User: How can a nanobody grip a surface where charges of both signs lie among small nonpolar patches, so that covering a patch risks stripping water from a nearby charge? The target is a bacterial DUF4258 domain-containing protein.

Target: MRHILDAVRRAASTKLLFLPHAIRQMARPATMISAREVERAVAEGQIIEDYPEDVRGPSCLMLGSGEGRPIHVVCSPKDEYLAIITAYVPDPSQWSPDFRRRVP

Starting nanobody: QVQLQESGGGLVQPGGSLRLSCAASGFTFDDYDDSWVRQAPGEGREWVSDIDEDGILTYYADSVKGRFTIARDNVKNTLYLLMDSLKSDDTAVYYCARTVYPDRRQPITHYWGQGTQVTVSS

Predicted starting complex, target first:
């Protein structure tokens, strides 16, 4: 987690690249997640899961705060940008009250 | 039962072309992205290209941009990688992979094919 967090922070400071699924999820009318909310989440948020075997290269799930709500961002750091794979408002029925652990 | 199966690999000379195919079966999700990933001998995996489920949004690694084209045929449920101007550095096992989003608000599941060998040698 520490190693990928440093890479995430460096990549995020350069550029965010939103992948197709992230764009679709952020634009959903019920949640409407802005690019600025994602930027803040990856710059200031916490890594809560690590995906070293992601098809797009090592990636992680980050927990951040949006406009008065938690947001989850899945991202993969690259040399010149941070790839935003998906972003969403986590379902409280599927996550612990702090949104850091999956409910079985 | 979900399955991805690559085909179309082989031996080709530098400057040559190949078309890889990836047949998908058993998937019931309607929210996914498809990828090509390659692994050269003794190297880690390299993300080569991505395409969305509609075939509209694509991504290419800098190492292949302008030479490779990702495409899909949703009638045949088949993903393609058209490889032109092949170089020795393109020698690798090529895998197709599918990232599915089973709940649009949940983290993702990945499926991998078995791989197909591409060898670029004079």
């Amino acid at each position: 987690m520490r190693h990928i967090l440093d890479a995430v922070r460096r990549a995020a400071s350069t550029k965010l690249l939103f992948l197709p699924h992230a764009i679709r999820q952020m634009a959903r009318p019920a949640t409407m997640i802005s690019a600025r909310e994602v930027e803040r989440a990856v710059a200031e948020g916490q890594i809560i899961e690590d995906y070293p075997e992601d098809v797009r290269g090592p990636s992680c799930l980050m927990l951040g705060s949006g406009e008065g709500r938690p947001i989850h961002v899945v991202c993969s750091p690259k040399d010149e940008y941070l790839a935003i794979i998906t972003a969403y408002v986590p379902d409280p029925s599927q996550w612990s009250p702090d949104f850091r652990r999956r409910v079985p | 039962q979900v399955q991805l199966q690559e085909s179309g690999g082989g031996l080709v000379q530098p400057g040559g072309s190949l078309r890889l195919s990836c047949a998908a079966s058993g998937f019931t999700f309607d929210d996914y992205d498809d990828s090509w990933v390659r692994q050269a001998p003794g190297e880690g995996r390299e993300w080569v290209s991505d395409i969305d489920e509609d075939g509209i949004l694509t991504y290419y690694a800098d190492s292949v941009k302008g030479r490779f084209t990702i495409a899909r045929d949703n009638v045949k449920n088949t993903l393609y990688l058209l490889m032109d101007s092949l170089k020795s550095d393109d020698t690798a096992v090529y895998y197709c992979a599918r990232t599915v989003y089973p709940d649009r608000r949940q983290p993702i599941t990945h499926y991998w094919g078995q791989g197909t060998q591409v060898t670029v040698s004079s």

Expert: It needs to cover nonpolar surface while offering partners to the polar groups it buries. All structures and binding effects here are computed predictions, not laboratory measurements. Mutations are always in the nanobody, and numbering runs sequentially along each chain rather than by an antibody scheme.

User: The first trial pairs S35T with T99V. Ser35 in CDR1 grazes target Val55, and Thr99 in CDR3 hydrogen-bonds to target Arg56. What happens?

Expert: Predicted binding is reduced, so the starting sequence remains the working design. No reliable binding geometry emerges. Valine lacks threonine's hydroxyl, which could explain the loss, though S35T may contribute.

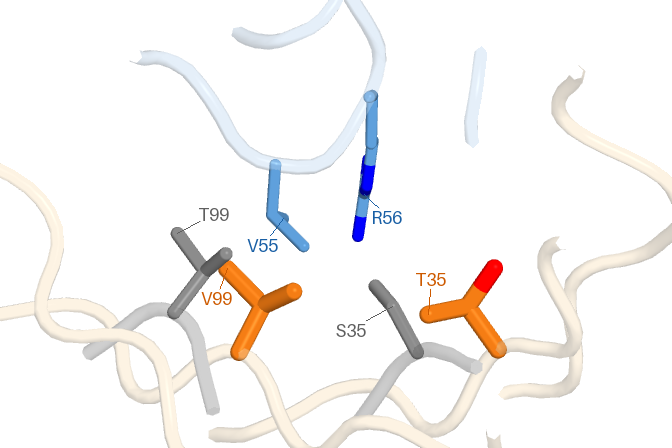
T99V and S35T near target Val55 and Arg56, with old side chains gray, new ones orange and target residues blue. These views use one predicted model apiece and draw its polar contacts as dashes; only those that persist from model to model count as bonds in the text.

User: What about Y101S? Tyr101 in CDR3 rests against target His21.

Expert: It is predicted to destabilize the complex and is dropped. Serine's contacts are uncertain, but it is probably too small to replace the ring.

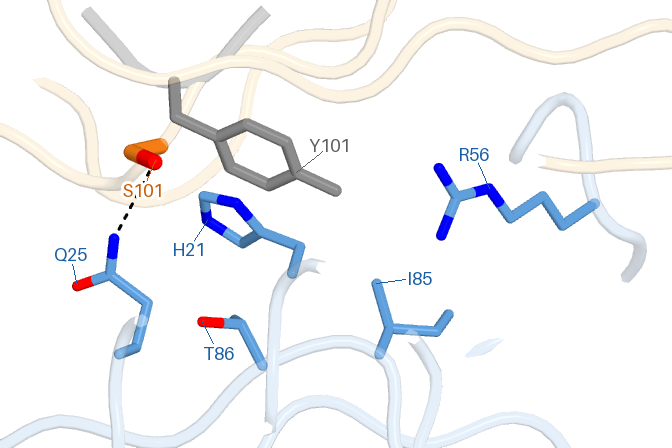
Y101S with target His21, Ile85 and Thr86.

User: And Y101Q with R105W? Tyr101 meets target His21, while Arg105 only brushes target Tyr88.

Expert: Predicted binding is reduced, and neither is kept. The variant cannot be placed confidently; losing the ring at 101 or adding bulk at 105 could be responsible.

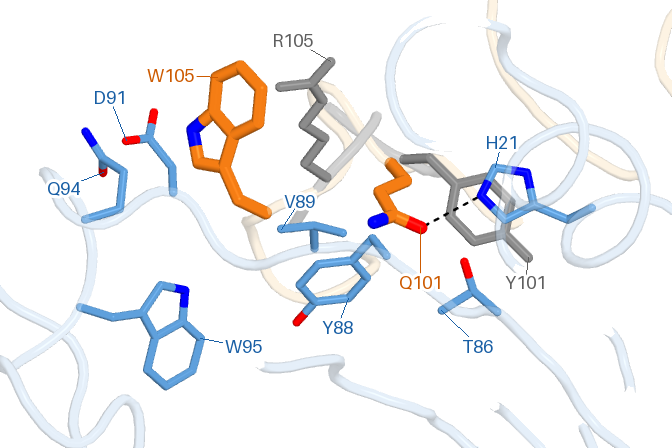
R105W and Y101Q with target His21, Thr86, Tyr88 and Trp95.

User: What of S35L with Y101F, replacing the serine near target Val55 and the tyrosine on target His21?

Expert: Predicted binding is improved, and this becomes the working design. Leu35 nestles against target Val55 and Arg56, while Phe101 touches target His21, Ile85 and Thr86. Nanobody Asp33 gives up its salt bridge to target Arg56 and gains a hydrogen bond to the backbone of target His21. Better nonpolar packing is a plausible cause, though the two mutations cannot be credited separately.

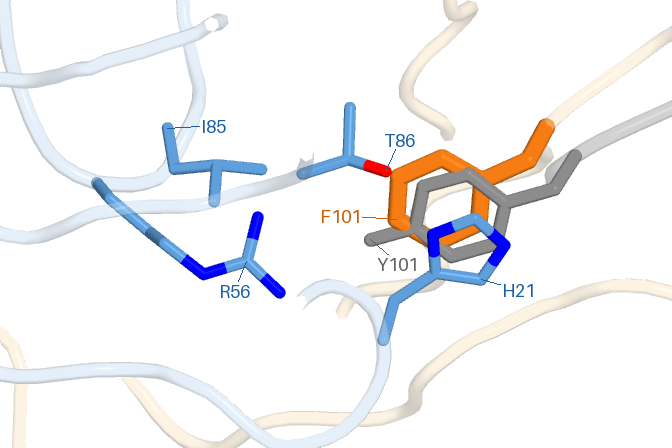
Y101F with target His21, Arg56, Ile85 and Thr86.

User: How does D33Y fare? Besides that backbone bond, Asp33 lies against target His21 and forms a salt bridge with target Arg24.

Expert: It is predicted to destabilize the complex greatly and is discarded. Tyrosine's position is unresolved, but it cannot supply the negative charge and may crowd this spot.

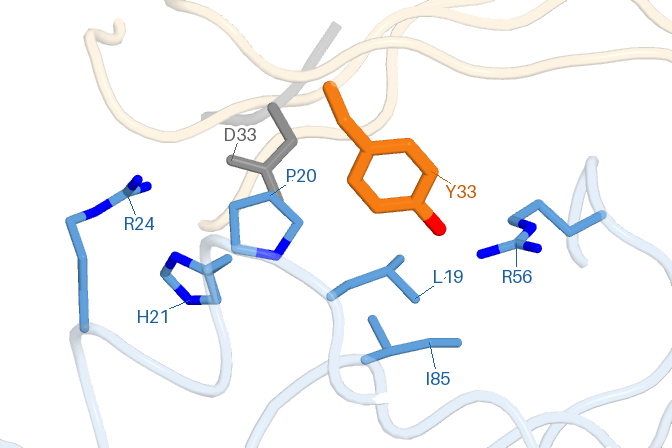
D33Y with target Pro20, His21 and Arg24.

User: Next come P107L and H110N in CDR3. Pro107 skims target Arg102; His110 contacts target Asp54 and Val55, hydrogen-bonding to the aspartate.

Expert: The pair is predicted to stabilize the complex, so both join the working design. Leu107 leans on target Arg102, and Asn110 keeps the hydrogen bond and the valine contact. Nanobody Asp103 gains a salt bridge to target Arg28, while nanobody Gln106 reaches target Tyr88 and the Val89 backbone. The loop seems to sit better overall, through either mutation or both.

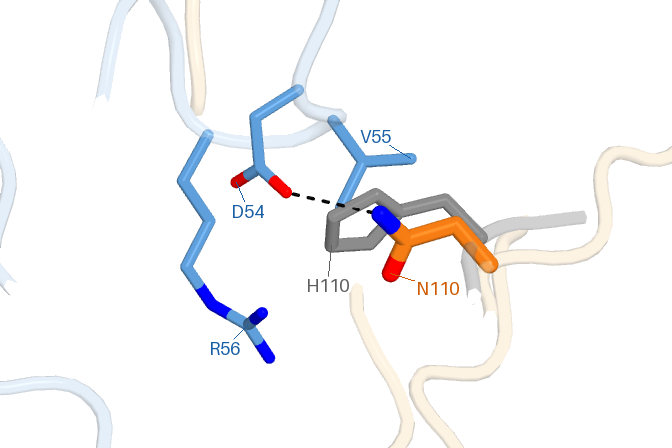
H110N with target Asp54, Val55 and Arg56.

User: Consider F101S with Q106Y. Phe101 touches target His21, Ile85 and Thr86. Gln106 lies along target Tyr88, Pro90 and Asp91, with hydrogen bonds to target Trp95 and the backbone of target Val89 and Asp91. Its own backbone bonds to target Arg102.

Expert: Predicted binding is sharply reduced, and the working design stands. There is no dependable structure, but serine probably forfeits the ring's packing, and tyrosine may not reproduce the several bonds made by glutamine's amide.

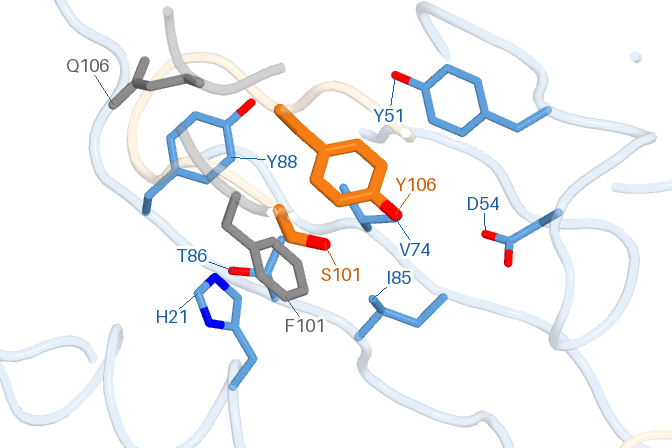
Q106Y and F101S with target His21, Val74, Ile85 and Tyr88.

User: What about D50A with N110Y? Asp50 in CDR2 pairs with target Arg56, and Asn110 bonds to target Asp54 beside Val55.

Expert: A large reduction in predicted binding rules the pair out, and the new contacts are unclear. Alanine cannot form the salt bridge and tyrosine may be too bulky; either might suffice.

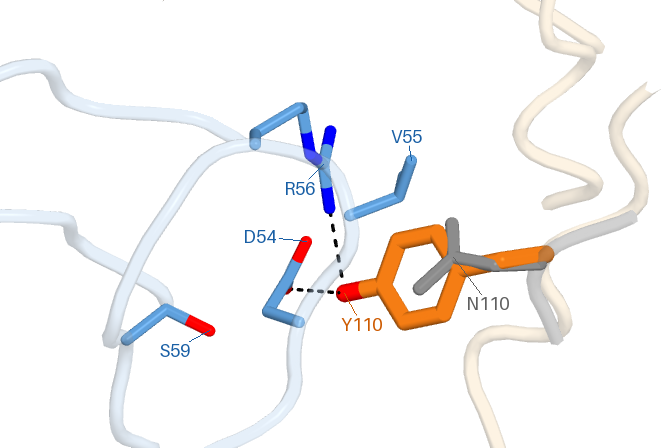
N110Y with target Asp54, Val55, Arg56 and Ser59.

User: And T99Y with Q106F? Thr99 bonds to target Arg56, and Gln106 has its network around target Val89, Asp91 and Trp95.

Expert: Together they are predicted to destabilize the complex severely and are left behind. No trustworthy arrangement results. Large rings plausibly disrupt hydrogen bonds that suit the smaller polar side chains.

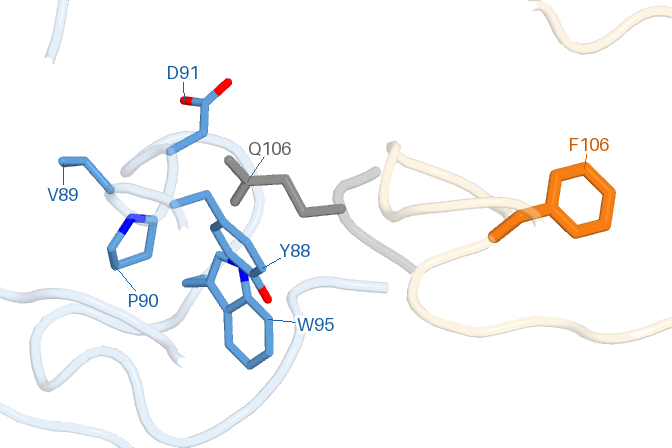
Q106F, laid onto the earlier design's pose, with target Tyr88, Val89, Asp91 and Trp95.

User: What does N110M do alone, where asparagine meets target Asp54 and Val55?

Expert: Predicted binding is greatly reduced, so Asn110 stays. Methionine cannot be located reliably, but its side chain has no hydrogen-bond donor. Histidine and asparagine both do, which suggests that target Asp54 needs a polar partner.

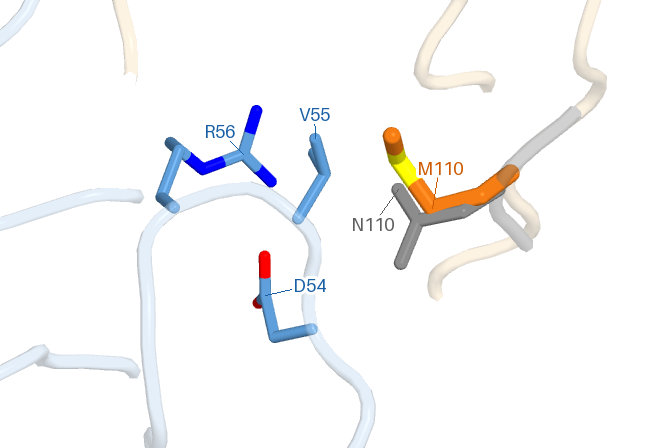
N110M with target Asp54, Val55 and Arg56.

User: D33Y comes up again, now in the updated working design. Asp33 still engages target Arg24 and the His21 backbone.

Expert: Once more predicted binding is much reduced, with no settled geometry, and aspartate remains. The CDR3 changes apparently do not compensate for losing it.

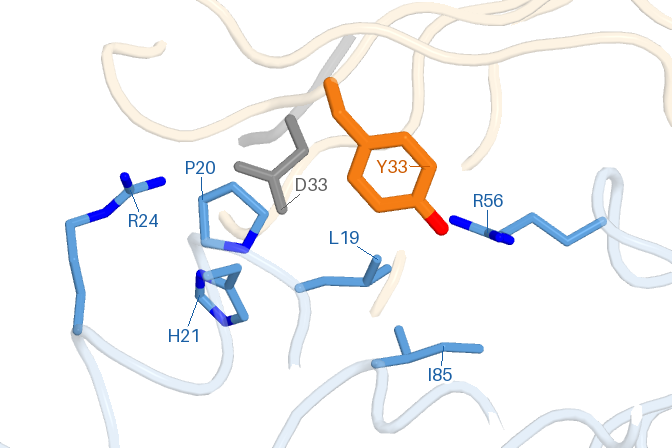
D33Y with target Leu19, Pro20, His21 and Arg24.

User: What happens with F101L and N110F? Phe101 covers target His21, Ile85 and Thr86, and Asn110 holds its bond to target Asp54.

Expert: Predicted binding is steeply reduced, so neither mutation is carried forward. The new contacts cannot be established. Leucine may cover the patch less well than a flat ring, and phenylalanine offers the aspartate no hydrogen bond, but this trial cannot separate those effects.

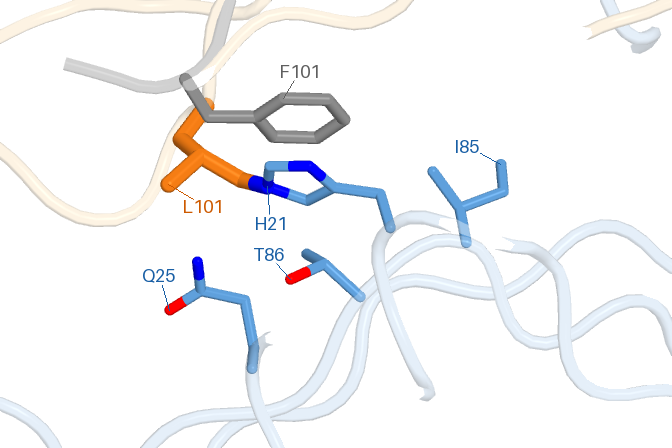
F101L with target His21, Gln25, Ile85 and Thr86.

User: How about D31L? Asp31 in CDR1 makes only glancing contact with target His21 and Gln25.

Expert: It is predicted to destabilize the complex strongly and is not kept. Those faint contacts do not explain this, and leucine's are unknown. Asp31 does pair with target Arg24 in the starting complex, so its charge may matter.

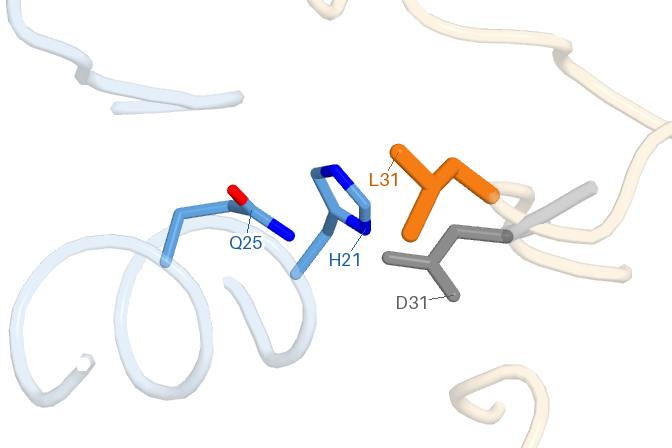
D31L with target His21 and Gln25.

User: And P102D? Nanobody Pro102, in CDR3, has no consistent contact with the target.

Expert: Predicted binding is greatly improved, and the mutation enters the working design. Asp102 has no regular target partner either, but its neighbor Asp103 gains hydrogen bonds to target His21 and Gln25, while nanobody Arg105 and Leu107 lose their contacts with target Arg102. The benefit is probably indirect: removing proline may let the loop settle differently, or the added negative charge may suit the target's arginines.

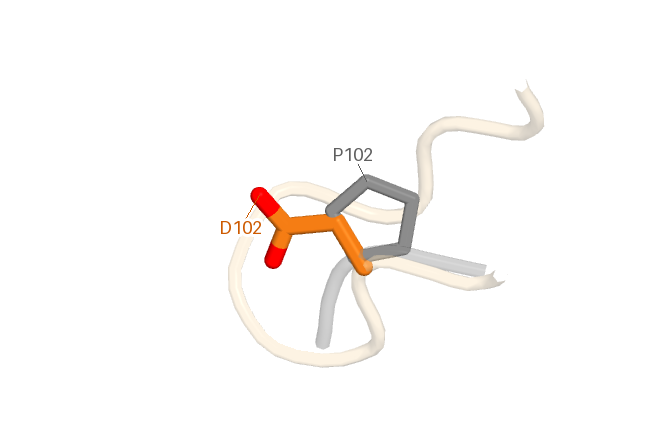
P102D, with no target residue close enough to be drawn.

User: What about D52Y with D103H? Asp52 in CDR2 sits against target Pro20, and Asp103 has those hydrogen bonds plus its salt bridge to target Arg28.

Expert: The pair is predicted to destabilize the complex greatly and is set aside. Tyr52 touches target Leu19 and Pro20. His103 rests on target His21 and bonds to target Gln25, but the salt bridge is gone, as is the one between nanobody Asp33 and target Arg24. Lost charge pairing plausibly outweighs the added packing.

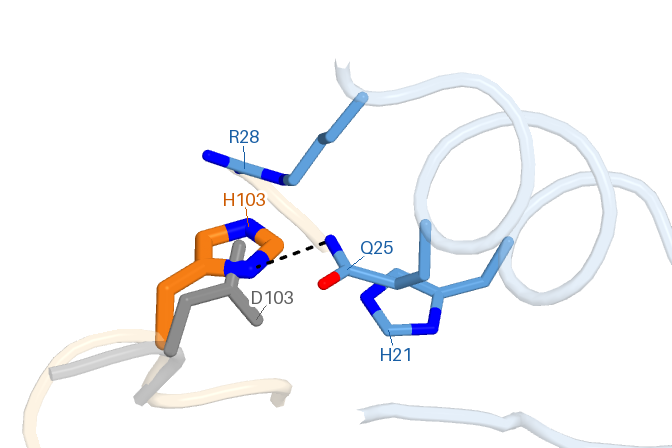
D103H with target His21, Gln25 and Arg28.

User: How do L35Q and Y59S fare? Leu35 meets target Val55 and Arg56. Tyr59 in CDR2 spans target Leu17, Leu19 and Pro20 and hydrogen-bonds to the backbone of target Phe18.

Expert: Predicted binding is heavily reduced, leaving the working design as it is. Gln35 retains only the contact with target Val55, and Ser59 scarcely reaches target Leu19 and Pro20. Less nonpolar coverage and the missing backbone bond are likely causes, with each mutation's share unknown.

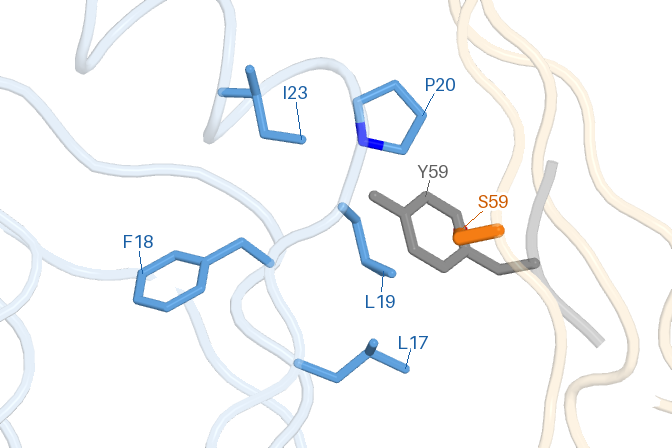
Y59S with target Leu17, Phe18, Leu19 and Pro20.

User: Which design comes out best overall?

Expert: The one carrying S35L, Y101F, P102D, P107L and H110N. Its predicted binding is greatly improved over the start, and its interface is modelled with confidence.

Final nanobody: QVQLQESGGGLVQPGGSLRLSCAASGFTFDDYDDLWVRQAPGEGREWVSDIDEDGILTYYADSVKGRFTIARDNVKNTLYLLMDSLKSDDTAVYYCARTVFDDRRQLITNYWGQGTQVTVSS

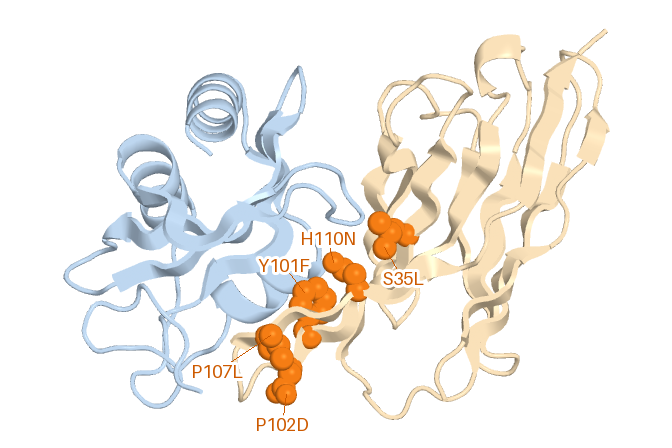
The whole final complex, with the target pale blue, the nanobody pale orange and side chains that differ from the start as orange spheres.

User: So what does this target want from a binder?

Expert: The predictions favor acidic side chains facing its arginines: nanobody Asp31 and Asp33 at target Arg24, Asp50 at target Arg56, and Asp103 at target Arg28. They also favor modestly sized hydrogen-bonding groups, with Thr99 at target Arg56, Asn110 at target Asp54, and Gln106 along the backbone of target Val89 and Asp91.

Between these, they favor nonpolar cover: Leu35 on target Val55, the Phe101 ring on target His21, and Tyr59 across target Leu17, Leu19 and Pro20. At nanobody position 102, aspartate is preferred to proline even without a direct contact. Several of these preferences rest on paired mutations and are less certain. The changes to avoid are removing the acids, shrinking the rings, and putting bulky or nonpolar side chains where the target expects a hydrogen bond.